User: The site on my target, phosphoribosyl-ATP pyrophosphatase, features a tyrosine set in a helical surface rich in glutamates.

Target: MKNFETLFAELSEKAATRPAGSRTVAELESGVHGIGKKVVEEAAEVWMAAEYESDEAAAEEISQLLYHLQVLMLAKGLTLEDVYKHL

Starting antibody Fv: VH: QVQLVQSGAEVKKPGSSVKVSCKASGGITFRLGMSWVRQAPGQGLEYLGWIDYDDGETKYNEKFKGRVTITADKSTSTAYMELSSLRSEDTAVYYCARTFYRFRYKRWFIGYWGQGTMVTVSS VL: DVVMTQSPLSLPVTLGQPASISCRSSQSLVDSNGNTFLYWFQQRPGQSPRRLIYKATSRYSGVPDRFSGSGSGTDFTLKISRVEAEDVGVYYCMQNFEMPWTFGQGTKLEIK

This is the structural model for those sequences.
Amino acid sequence: MKNFETLFAELSEKAATRPAGSRTVAELESGVHGIGKKVVEEAAEVWMAAEYESDEAAAEEISQLLYHLQVLMLAKGLTLEDVYKHL
Amino acid sequence: QVQLVQSGAEVKKPGSSVKVSCKASGGITFRLGMSWVRQAPGQGLEYLGWIDYDDGETKYNEKFKGRVTITADKSTSTAYMELSSLRSEDTAVYYCARTFYRFRYKRWFIGYWGQGTMVTVSS
Amino acid sequence: DVVMTQSPLSLPVTLGQPASISCRSSQSLVDSNGNTFLYWFQQRPGQSPRRLIYKATSRYSGVPDRFSGSGSGTDFTLKISRVEAEDVGVYYCMQNFEMPWTFGQGTKLEIK
């Protein structure tokens, strides 16, 4: 089962190897501004799904927000520890 | 939980207009709108139209073209549906329904329904 | 406008038996990503409509698992595996693929 740590390892590998057709690579190439827009968009999806849909839809959108936050971390050169130390 | 509270029942004469209100609890309008649906006694559901709270865009069922106007007051989280040139066949329960946008699908979805407002048109 | 056609319009059923309601659209309700934009609603006598299913197959929270939706494209089915007394009412399909949204005629479910 994938978790936040294993997802970050996977995305880090994609950032390094840059496989053809990778959506992660495409998003990284859009820069902090492009990634930031995706983060805001996905946060709104979380809100709409949580308030008006179902627990399953909300969980799906939360997972997508976590994904985009990790792409932002990669774009900024942040590690898991950089984030965790503020928890 | 968000609740939609509609204005009370109305009795109207043919040729007049009616304006039904629908107030949402919660007070936010981001990615929100309101749909209006009616149901004549013993009949099915009929979509009237919709408003996007963000930019005020409306879309109407062509059947009601020119007679229905949907508006919103974002400061009070209230939507309005006005039907003009009333006829006896406009006698129905009028429902509002929360409408919300999912960017993932690039489409609007329907949320909770109001309690309904009975509008009776009789001479 | 997308025309939605339900059958049957009247469905008498014996308690504990399955029920099946069909809905057909005049055009595909599937987008380029494979998502389907079809609702099922339940309206109990004297009440507002209540959401049952969205995106053709997804149950809304609090909807019993005896309700299931299936289909894609233009043909859709709502199934109730074991009808209970509380299931009496009228069932509507609705497309949210394009505005204006349109409903089927409704299917009245009654206990024999």

How do they meet?

Advisor: That tyrosine, target Y52, lies against VH L32, R98, F100 and Y112. Nearby, target A44, W47 and M48 offer nonpolar surface, while E42, E45, E53 and E61 pair with VH arginines. Numbering is sequential along each chain, and binder residues carry a VH or VL label. All structures and outcomes here are computer predictions, with binding judged from a modelled interface rather than measured. Each round is compared with the parent sequence, meaning the best design so far.

User: What does VH F100K do?

Advisor: This CDR-H3 phenylalanine rests against target M48, Y52 and E53. Lysine ranks far worse. The complex cannot be placed reliably, but the likely lesson is that a flexible, charged chain replaces a broad ring poorly, even on an acidic target.

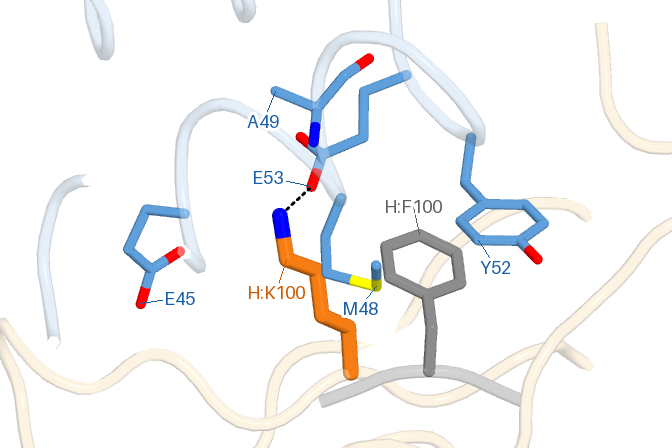
VH F100K, with the old side chain in gray, the new one in orange, and target residues including M48, Y52 and E53 in blue. Throughout, dashed lines are the polar contacts of just the one model drawn; a bond that most other predictions lack is treated as absent in the text.

User: And VH L32Y, in CDR-H1?

Advisor: The leucine touches target Y52. Tyrosine is expected to reduce affinity. Its placement is uncertain, though the larger ring may crowd this spot.

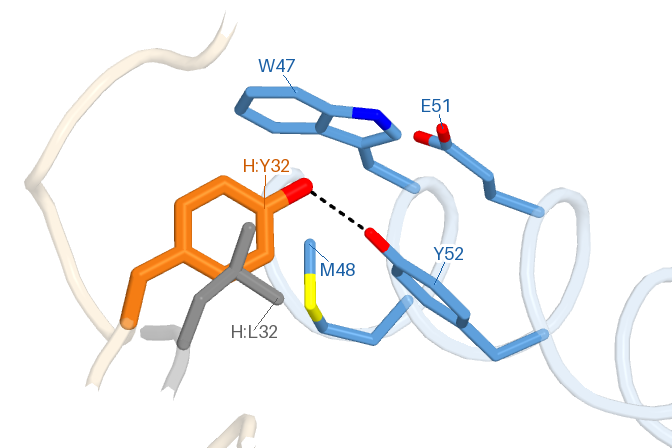
VH L32Y beside target W47, M48, E51 and Y52.

User: What about VH I28L, in the same loop?

Advisor: The isoleucine leans on target W47, and the swap leaves the ranking about level. Leucine reaches the same tryptophan, although VH R31 loses touch with target A44. Either aliphatic shape seems acceptable.

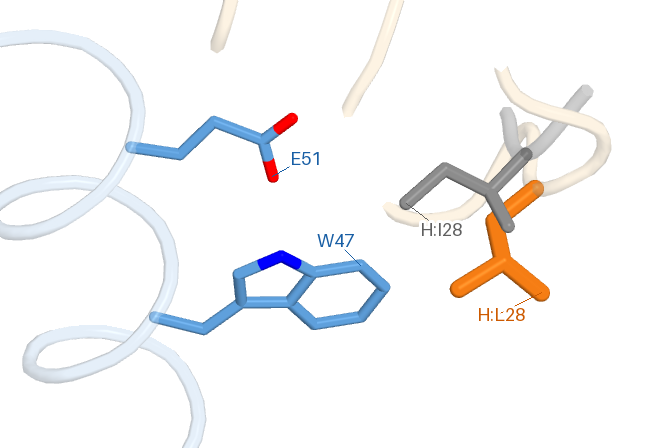
VH I28L near target W47 and E51.

User: How does VH R104H fare?

Advisor: This CDR-H3 arginine forms salt bridges with target E42 and E61, and its backbone hydrogen-bonds to E45. The variant ranks worse. No dependable structure emerges, but histidine, shorter and mostly neutral, probably cannot sustain those bridges.

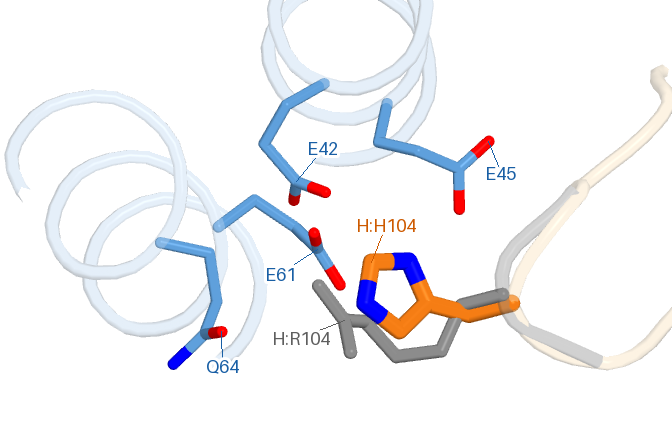
VH R104H with target E42, E45, E61 and Q64.

User: What happens with VH F30I?

Advisor: The CDR-H1 phenylalanine contacts target A44 and W47. Predicted affinity is essentially unchanged. Isoleucine makes no lasting contact with the target, which suggests the ring contributes little.

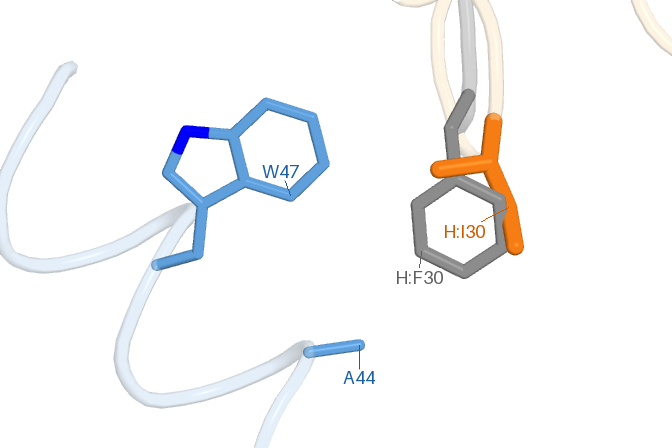
VH F30I alongside target A44 and W47.

User: And VH F103Y?

Advisor: This CDR-H3 residue lies against target E41, with its backbone hydrogen-bonded to E45. Tyrosine ranks about the same. Both interactions persist, and the added hydroxyl apparently finds no partner.

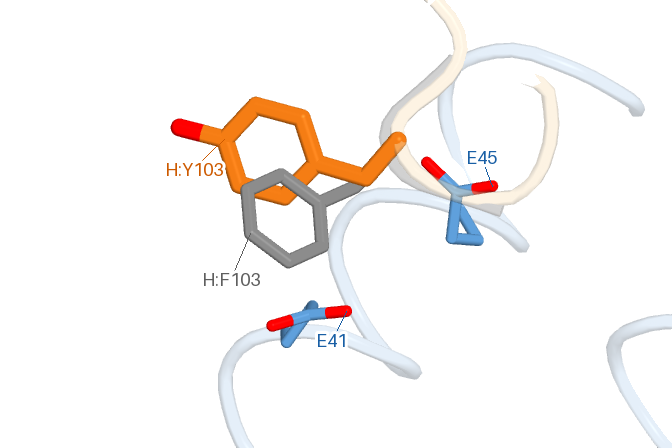
VH F103Y next to target E41 and E45.

User: What about VL Y60L, in CDR-L2?

Advisor: The tyrosine sits against target E53. Leucine is expected to enhance affinity, and it enters the parent sequence. It still touches E53, while neighboring VL S61 gains a backbone-to-backbone hydrogen bond with that glutamate. Elsewhere, VH T29 replaces VH I28 against target W47. The smaller side chain may let CDR-L2 settle closer.

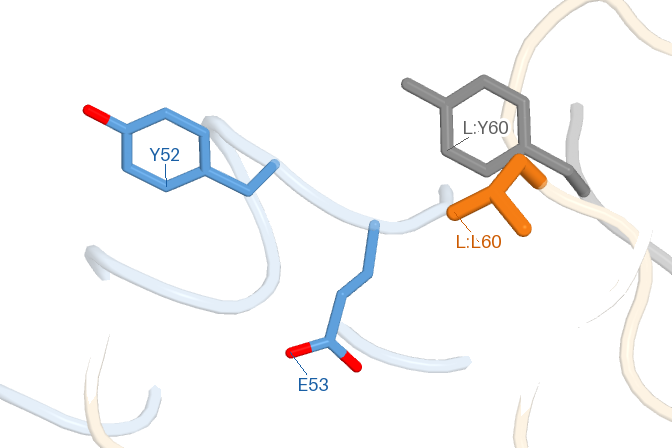
VL Y60L with target Y52 and E53.

User: What does the pair VH F100M/Y112I do?

Advisor: The phenylalanine covers target M48, Y52 and E53, while the tyrosine, also in CDR-H3, touches target Y52 and hydrogen-bonds to the E51 backbone. Together the mutations rank far worse, leaving the binding geometry unresolved. Removing both rings from around target Y52 is a plausible cause, but their effects cannot be separated.

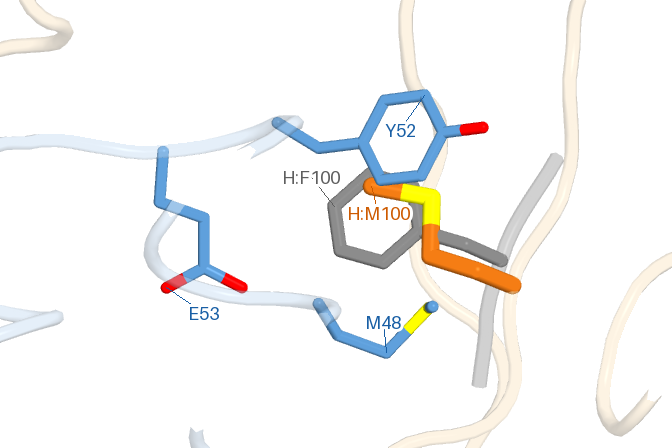
VH F100M beside target M48, Y52 and E53.

User: And VH R102S?

Advisor: This CDR-H3 arginine makes salt bridges to target E45, E53 and E61 and also touches M48. A large drop in affinity is expected. There is no trustworthy structure to inspect, but serine presumably lacks both the reach and the charge for this acidic cluster.

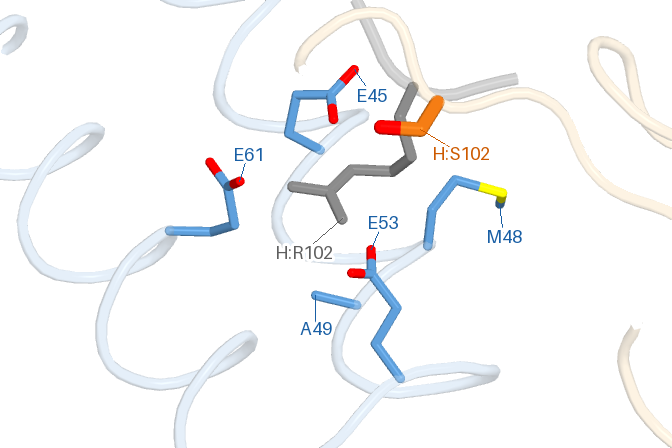
VH R102S among target E45, M48, E53 and E61.

User: How does VH F103Y behave now that VL L60 is present?

Advisor: The phenylalanine still meets target E41 and bonds through its backbone to E45. Again the ranking hardly moves. Tyrosine preserves those interactions, while the contact with target W47 passes from VH T29 back to VH I28. Either ring seems to serve, and the parent sequence keeps phenylalanine.

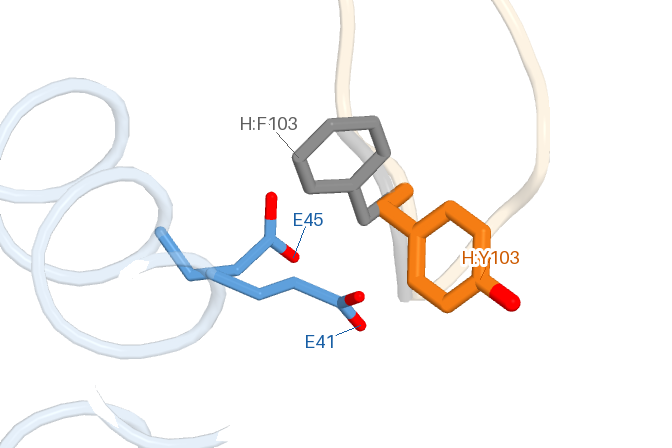
VH F103Y with target E41 and E45.

User: What about VH R31N/F100V?

Advisor: The CDR-H1 arginine touches target A44 and pairs with E45, and the phenylalanine spans target M48, Y52 and E53. This combination is expected to reduce affinity sharply, and its arrangement on the target is unclear. The lost charge, the lost ring or both could be responsible.

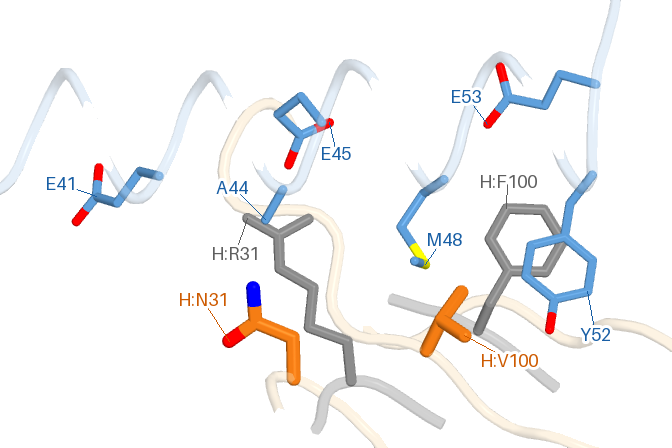
VH R31N/F100V near target A44, E45, M48, Y52 and E53.

User: And VH F100Y?

Advisor: The parent ring meets target M48, Y52 and E53 without hydrogen bonding. Tyrosine ranks better and is carried forward. It keeps those contacts and adds a hydrogen bond to E53, although VH L32 slips away from target M48. The gain probably comes from offering the glutamate a donor while preserving the aromatic surface.

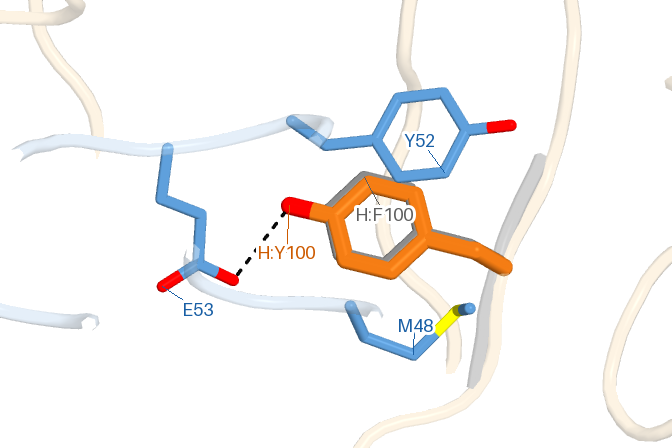
VH F100Y against target M48, Y52 and E53.

User: What does VH R102Y do?

Advisor: The arginine bridges target E45, E53 and E61. With tyrosine, the design ranks far worse and has no well-defined placement. Since small serine and bulky tyrosine both fall short, positive charge on a long chain looks like the requirement.

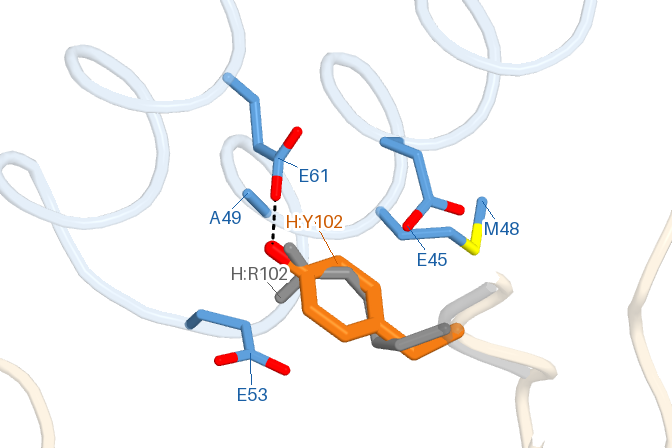
VH R102Y amid target E45, M48, E53 and E61.

User: How about VH F30R/VL S61N?

Advisor: In the parent sequence, VH F30 touches target A44, and VL S61 in CDR-L2 shares a backbone hydrogen bond with target E53. The pair is expected to enhance affinity, so both are kept. The arginine finds no stable partner on the target. The asparagine trades the serine's bond for contact with target S54 and hydrogen bonds to the backbone and side chain of D55. That hold on the target's loop could explain the gain, but neither mutation is tested alone.

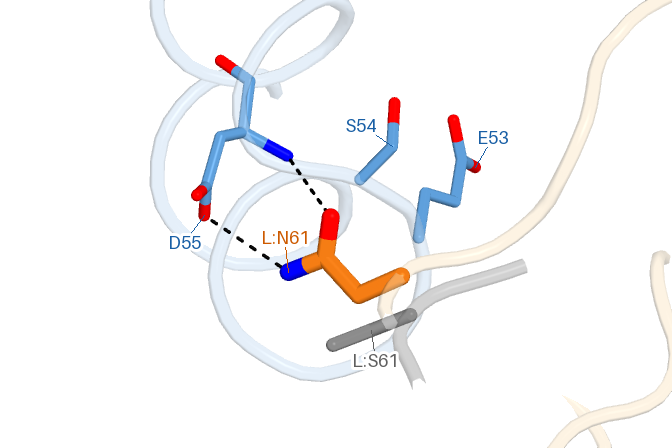
VL S61N beside target E53, S54 and D55.

User: What happens with VH Y100F in this background?

Advisor: The tyrosine contacts target M48, Y52 and E53 and hydrogen-bonds to that glutamate. Going back to phenylalanine ranks worse. The ring contacts survive while the hydrogen bond disappears, supporting the inference that the hydroxyl matters.

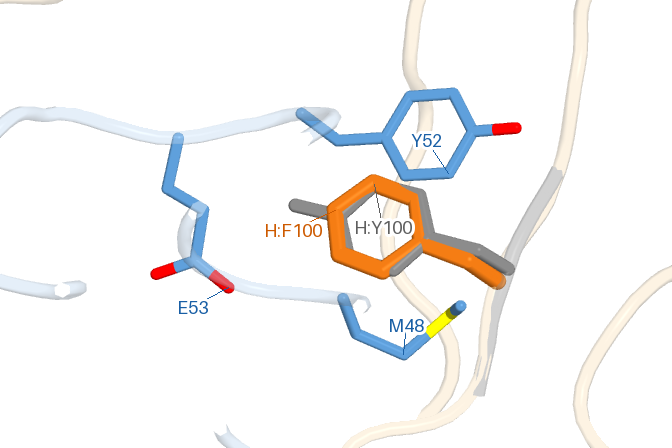
VH Y100F with target M48, Y52 and E53.

User: And VH R31Y/Y100L?

Advisor: Here the arginine touches target A44 and M48, pairs with E45 and bonds to the E41 backbone. VH Y100 rests on target M48, Y52 and E53, bonding to the last. The double mutant ranks far worse. VH Y31 retains only target A44, and VH L100 keeps target M48 and Y52 but loses E53. VH R102 also shifts its close packing from target E61 to E53. The missing polar interactions are the likely cost, though neither mutation can be singled out.

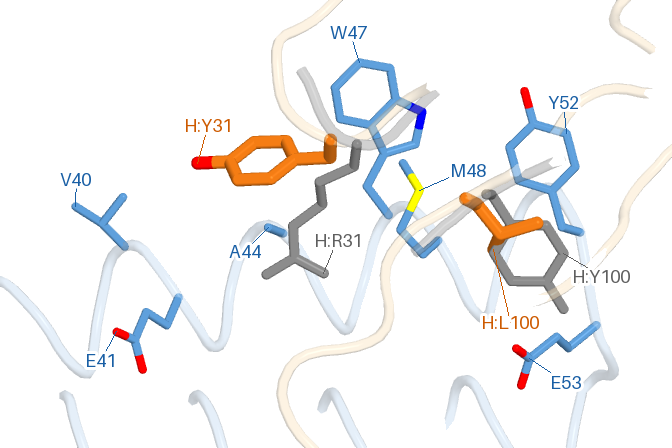
VH R31Y/Y100L near target E41, A44, M48, Y52 and E53.

User: What about VH Y100W?

Advisor: Tyrosine supplies a ring against target M48, Y52 and E53, plus the hydrogen bond to E53. Tryptophan ranks about equally, so the parent sequence stays. It makes the same contacts, hydrogen bond included, suggesting that its indole NH can stand in for the hydroxyl.

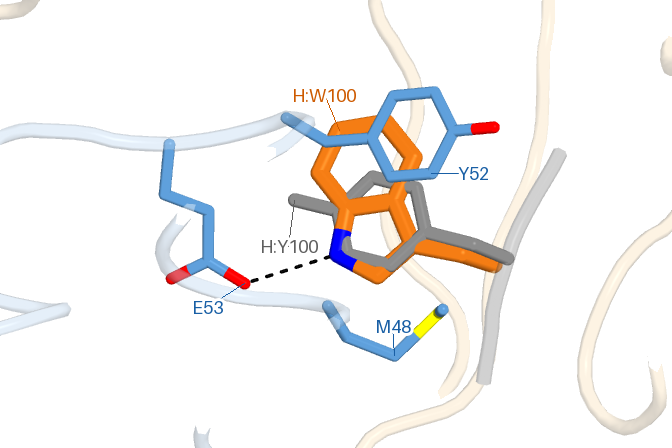
VH Y100W alongside target M48, Y52 and E53.

User: Which design comes out best overall?

Advisor: The one carrying VH F30R/F100Y and VL Y60L/S61N. It ranks far better than the start, and its interface is predicted with confidence.

Its sequence: VH: QVQLVQSGAEVKKPGSSVKVSCKASGGITRRLGMSWVRQAPGQGLEYLGWIDYDDGETKYNEKFKGRVTITADKSTSTAYMELSSLRSEDTAVYYCARTYYRFRYKRWFIGYWGQGTMVTVSS VL: DVVMTQSPLSLPVTLGQPASISCRSSQSLVDSNGNTFLYWFQQRPGQSPRRLIYKATSRLNGVPDRFSGSGSGTDFTLKISRVEAEDVGVYYCMQNFEMPWTFGQGTKLEIK

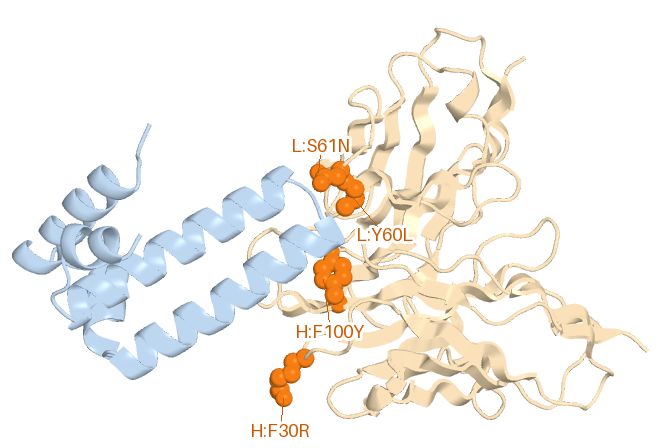
The whole final complex, with the target in pale blue, the binder in pale orange and side chains that differ from the start as orange spheres.

User: So what does this target want from a binder?

Advisor: The predictions favor an aromatic hydrogen-bond donor at VH 100, tyrosine or tryptophan, to cover target M48 and Y52 while engaging E53. They favor arginines facing the target's glutamates, above all at VH 102 and also at VH 104. VH R31 and Y112 look worth keeping, although they change only in paired mutations.

In CDR-L2, leucine is preferred to tyrosine at VL 60. Asparagine at VL 61 reaches target D55, but its apparent benefit is seen only together with VH F30R. VH 28, 30 and 103 tolerate the substitutions tried.

For predicted affinity, avoid uncharged replacements for the salt-bridging arginines, tyrosine at VH 32, and giving up the ring at VH 100, even for a positive charge.